Scientist: The target is an HPt domain-containing protein from Parazoarcus communis: MQPSGMIEPVLDERLLAELYGILGEDLRGIVQQLLDQLPEQCHALHGAVAGGELLQVKKLAHSIKGGAGNLGAVALSAAAARLEMAAAGGDRAATGGLMEAVDSLAHLTEAALQRFLDERR

The starting nanobody, numbered sequentially along its chain, is: QVQLVESGGALVQPGGSLRLSCAASGFTLSDYINRWYRQAPGKEREWVAGMSYGGGYPSYEDSVKGRFTISRDDARNTVYLQMNSLKPEDTAVYYCNVRRKGSYWGQGTQVTVSS

Colleague: Every structure here, and every gain, loss or tie, is a computed estimate rather than a measurement.

Scientist: In the binder's CDR2, Tyr53 touches target Pro39, Cys42 and His43 and hydrogen-bonds to Pro39's backbone, while Tyr57 meets target Glu100. Briefly: Y53F+Y57Q and predicted binding?

Colleague: Impairs it. No reliable placement emerges, and this pair alone can't show which mutation is responsible.

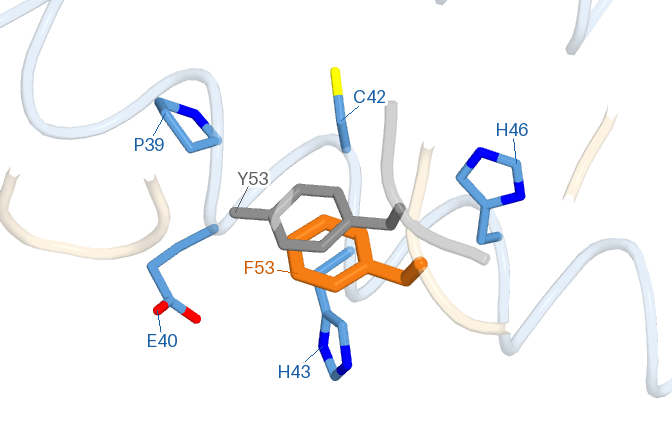
Y53F near target Pro39, Cys42 and His43, with the old side chain gray, the new one orange and target residues blue. Dashes in these pictures mark polar contacts in a single prediction; a bond that most other predictions lack is treated as absent in the text.

Scientist: Lys101, in CDR3, rests against target Glu40. Would you expect K101R to loosen the hold?

Colleague: No, the predicted hold is about the same. Arginine keeps the charge but finds no lasting partner, suggesting that this contact matters little. The starting design stays.

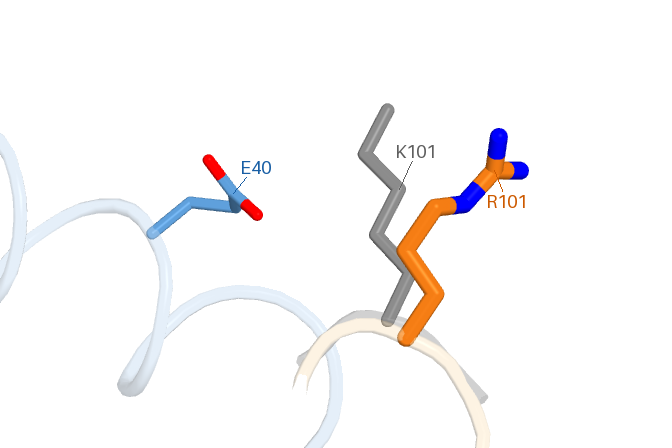
K101R beside target Glu40.

Scientist: How would binding shift with Y53F alone, removing the hydroxyl from the ring beside target Pro39, Cys42 and His43?

Colleague: It is predicted to strengthen, making this the running best. Phe53 lies against target Pro39, Glu40 and His43, its backbone hydrogen-bonding to His43. The binder shifts: its Arg35 gains a hydrogen bond to target His107, and its Glu44 and Trp47 reach target Arg115 and Ser104, though some contacts elsewhere go. The hydroxyl seems dispensable, which implicates Y57Q in the earlier loss.

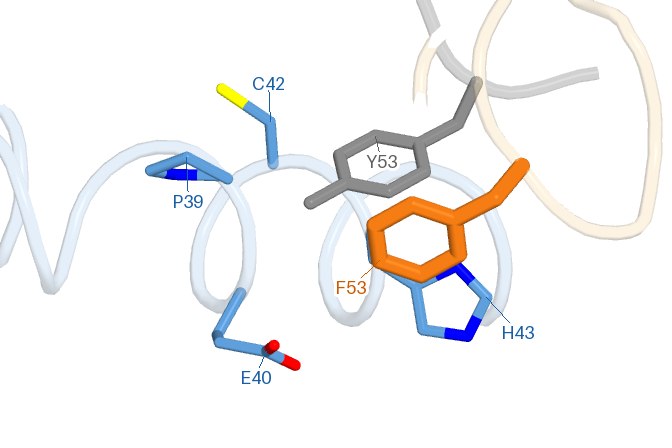
Y53F among target Pro39, Glu40, Cys42 and His43.

Scientist: With Phe53 on that patch, binder Tyr57 now touches target His46. Briefly: F53S+Y57M and binding?

Colleague: Impairs it severely, in the prediction, leaving no dependable arrangement. Losing two aromatic rings probably removes too much contact surface, though their shares can't be separated.

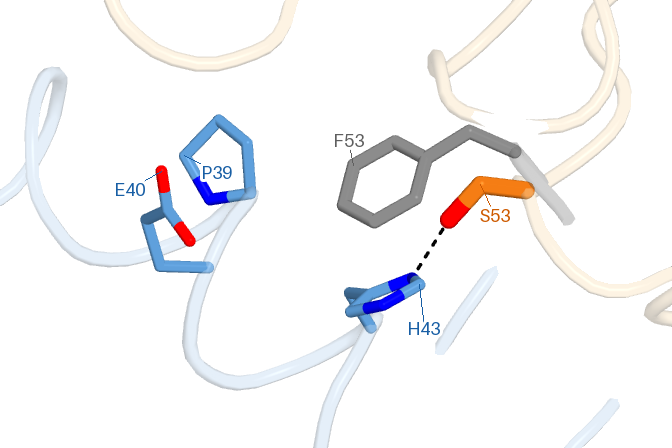
F53S with target Pro39, Glu40 and His43.

Scientist: Arg99, in CDR3, forms a salt bridge with target Glu110 and hydrogen-bonds to target Leu35's backbone. Would you expect R99K to loosen the hold?

Colleague: Yes, the modelled hold loosens greatly, and the complex becomes uncertain. Lysine keeps the charge, so arginine's longer reach and broad hydrogen-bonding tip probably matter.

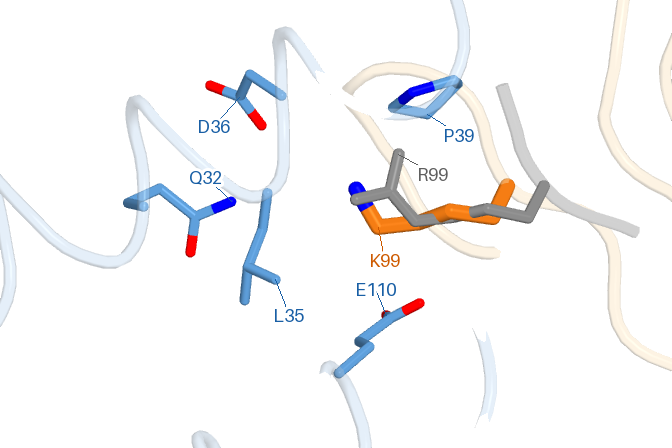
R99K near target Leu35, Asp36 and Glu110.

Scientist: Its neighbour Arg100 pairs with target Glu40. How would binding shift with R100G?

Colleague: It is predicted to weaken sharply, with no trustworthy fit. Glycine gives up the salt bridge and may also make the loop too flexible.

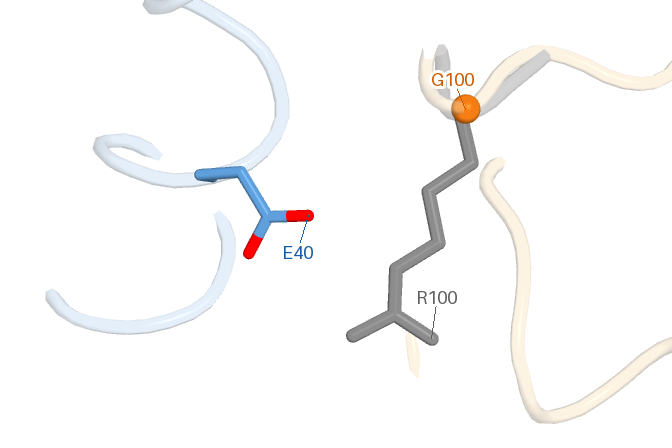
R100G opposite target Glu40.

Scientist: Ser59, in CDR2, touches and hydrogen-bonds to target Asp103. Briefly: S59T and binding?

Colleague: Impairs it badly, by the computation, and the binder's position is unresolved. Threonine keeps a hydroxyl, so its extra methyl may be crowding the site.

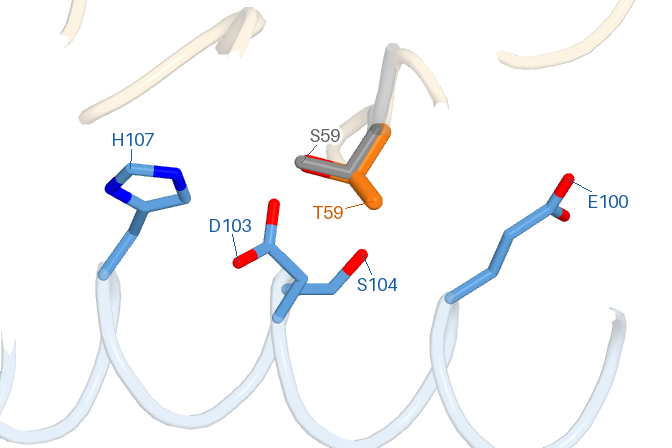
S59T laid onto the earlier design's pose, near target Asp103, Ser104 and His107.

Scientist: Would you expect S59H, at that same contact with target Asp103, to loosen the hold?

Colleague: Yes, the predicted loss is large, again without a credible complex. Histidine can hydrogen-bond too, but its ring probably needs more room.

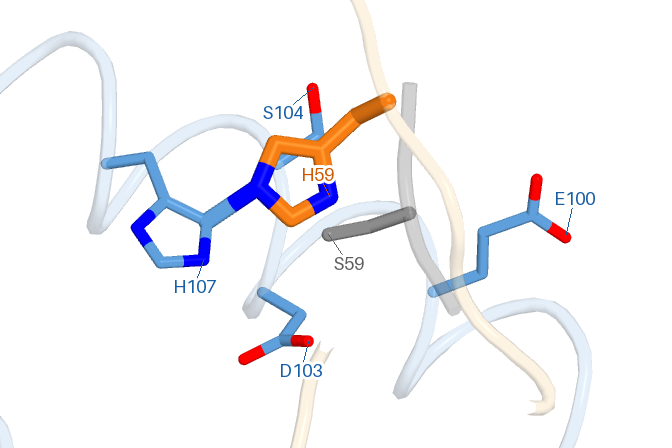
S59H near target Asp103, Ser104 and His107.

Scientist: Ile33, in CDR1, shares target Pro39 with binder Phe53. How would binding shift with I33S+F53S?

Colleague: It would likely weaken a great deal, as no convincing placement remains. Two small polar residues presumably cover the proline poorly, but neither mutation is isolated.

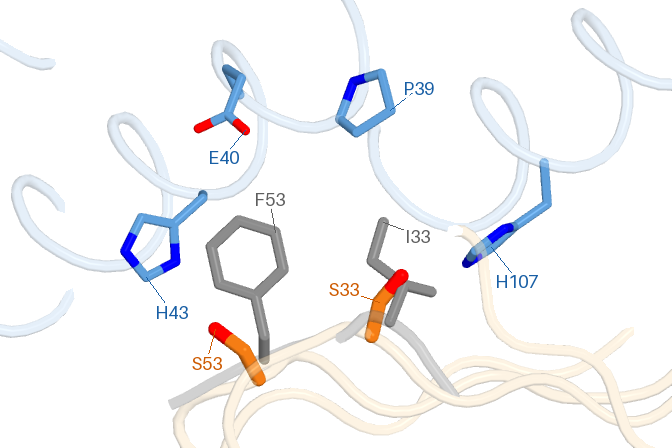
I33S+F53S laid onto the earlier design's pose, near target Pro39, Glu40, His43 and His107.

Scientist: Back to Phe53, against target Pro39, Glu40 and His43. Briefly: F53K and binding?

Colleague: Impairs it heavily in the model, which cannot place the binder reliably. Lysine could in principle pair with Glu40, but a flexible, charged chain seems a poor substitute for a flat ring.

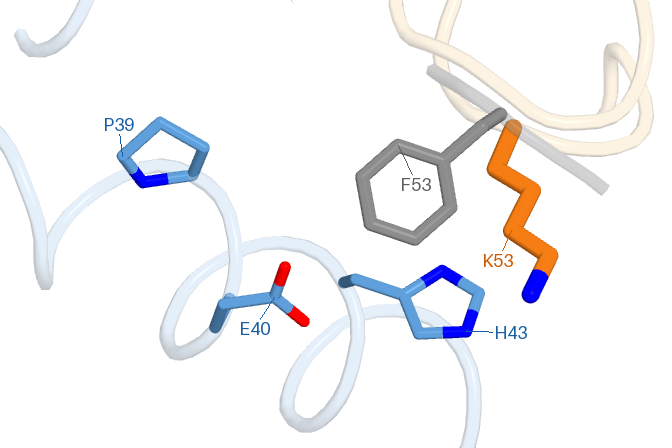
F53K laid onto the earlier design's pose, beside target Pro39, Glu40 and His43.

Scientist: Phe53's backbone also hydrogen-bonds to target His43. Would you expect F53P to loosen the hold?

Colleague: Yes, drastically, and the predicted arrangement is unreliable. Proline lacks both the aromatic face and a backbone NH, and may distort the loop.

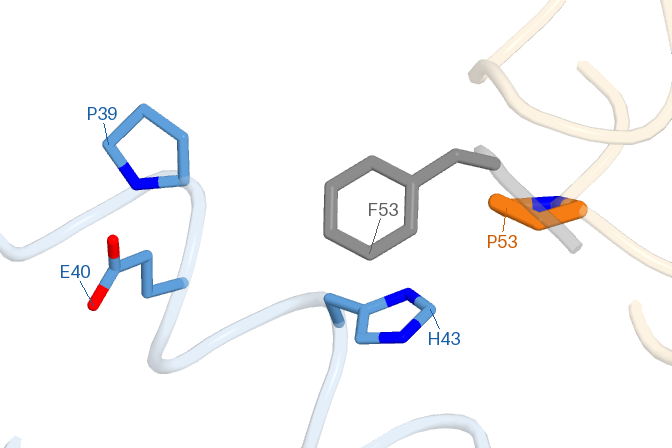
F53P with target Pro39, Glu40 and His43.

Scientist: How would binding shift if Ser59, hydrogen-bonded to target Asp103, took on S59R?

Colleague: It is expected to weaken greatly, with no well-defined complex. An acidic neighbour might suit arginine, but all three larger replacements lose, suggesting that space counts for more than charge.

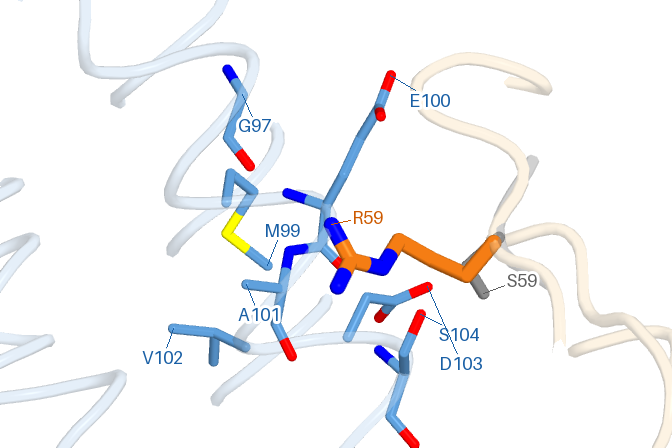
S59R laid onto the earlier design's pose, near target Glu100, Asp103 and Ser104.

Scientist: Ser52, in CDR2, only grazes target His43 and His46. Briefly: S52N and binding?

Colleague: Improves it, by prediction, and this becomes the running best. Asn52 touches target Pro39 and hydrogen-bonds to its backbone, probably because the amide reaches farther than serine's hydroxyl. The gain comes although binder Phe53 and Ser59 lose their hydrogen bonds to target His43 and Asp103, and binder Glu44 nears the like-charged target Glu119.

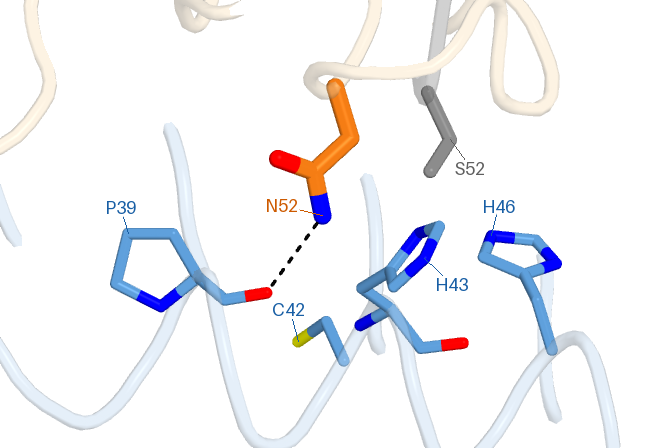
S52N among target Pro39, Cys42, His43 and His46.

Scientist: Phe53 still covers its patch, and Arg99 now bridges target Asp36 and Glu110 while bonding to Leu35's backbone. Would you expect F53Y+R99E to loosen the hold?

Colleague: Yes, the predicted hold loosens. Tyr53 touches target Pro39 and hydrogen-bonds to Glu40, but Glu99 loses both salt bridges and sits near target Glu110. Repulsion is a plausible cause, though the tyrosine may contribute.

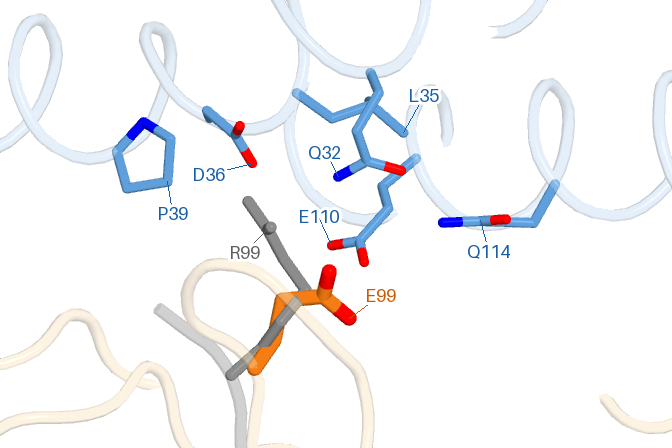
R99E near target Leu35, Asp36 and Glu110.

Scientist: With Asn52 bonded to target Pro39 and Arg99 to those two acids, how would binding shift with N52F+R99N?

Colleague: It is predicted to weaken steeply, without a believable fit. Phenylalanine's side chain cannot hydrogen-bond and asparagine cannot form salt bridges, so either could be responsible.

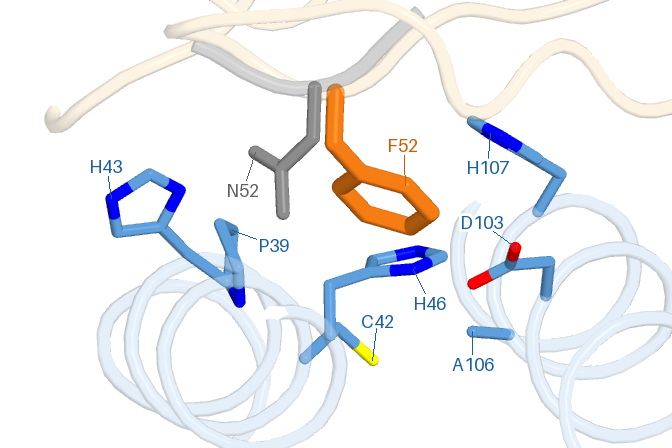
N52F near target Pro39, His43 and His107.

Scientist: Ile33 touches target Pro39, while Gly102, in CDR3, has no lasting contact. Briefly: I33T+G102R and binding?

Colleague: Improves it in the prediction, giving a new running best. Thr33 just brushes target Pro39 and His107, and Arg102 finds no stable partner. Binder Arg99 keeps its salt bridges but loses its bond to target Leu35 and its close fit against Glu110. These contacts don't explain the gain, and neither mutation can take the credit alone.

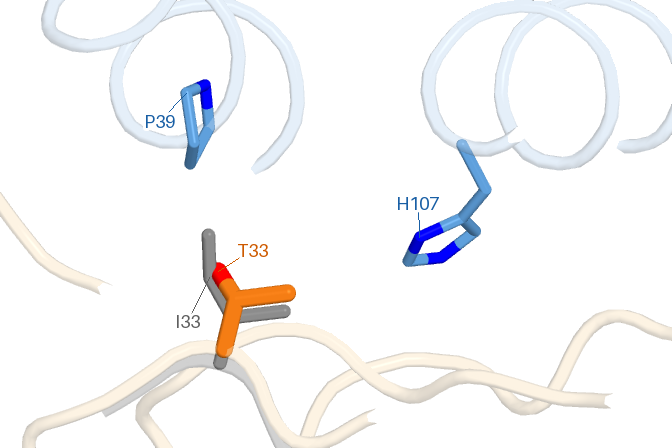
I33T beside target Pro39 and His107.

Scientist: In this design Arg99 still pairs with target Asp36 and Glu110. Would you expect R99K to loosen the hold?

Colleague: Yes, the computed loss is large. Lys99 touches Glu110 but makes neither salt bridge, suggesting again that charge alone cannot replace arginine's shape.

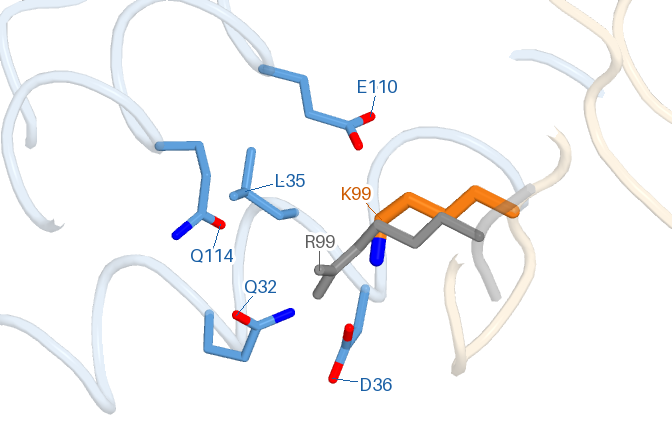
R99K near target Asp36 and Glu110.

Scientist: Which design comes out best overall?

Colleague: The one carrying I33T+S52N+Y53F+G102R. It is predicted to bind far better than the start, with moderate confidence in its interface: QVQLVESGGALVQPGGSLRLSCAASGFTLSDYTNRWYRQAPGKEREWVAGMNFGGGYPSYEDSVKGRFTISRDDARNTVYLQMNSLKPEDTAVYYCNVRRKRSYWGQGTQVTVSS

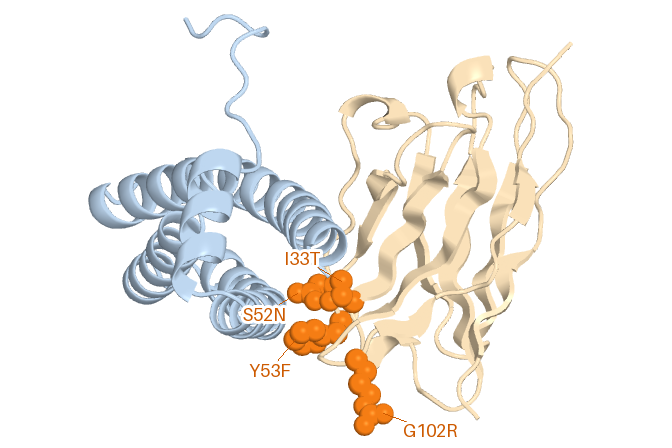
The final complex, with the target pale blue, the binder pale orange and side chains that differ from the start as orange spheres.

Scientist: So what does this target want from a binder?

Colleague: The predictions favor arginines facing its acidic helical surface: binder Arg99 for target Asp36 and Glu110, and Arg100 for Glu40. Around target Pro39 and His43, they favor phenylalanine at binder position 53 and asparagine at 52, which reaches the target's backbone. They also favor a small serine at 59 beside target Asp103 and, less certainly, tyrosine at 57 against target His46. Thr33 and Arg102 are supported only as a pair.

Binder Arg35 engages target His107 and Glu110, framework Trp47 covers target Ser104, His107 and Leu108, and framework Glu44 pairs with target Arg115, though none of these is tested by mutation. The predictions argue against enlarging position 59, losing the aromatic ring at 53, or replacing Arg100 with glycine or Arg99 even with lysine.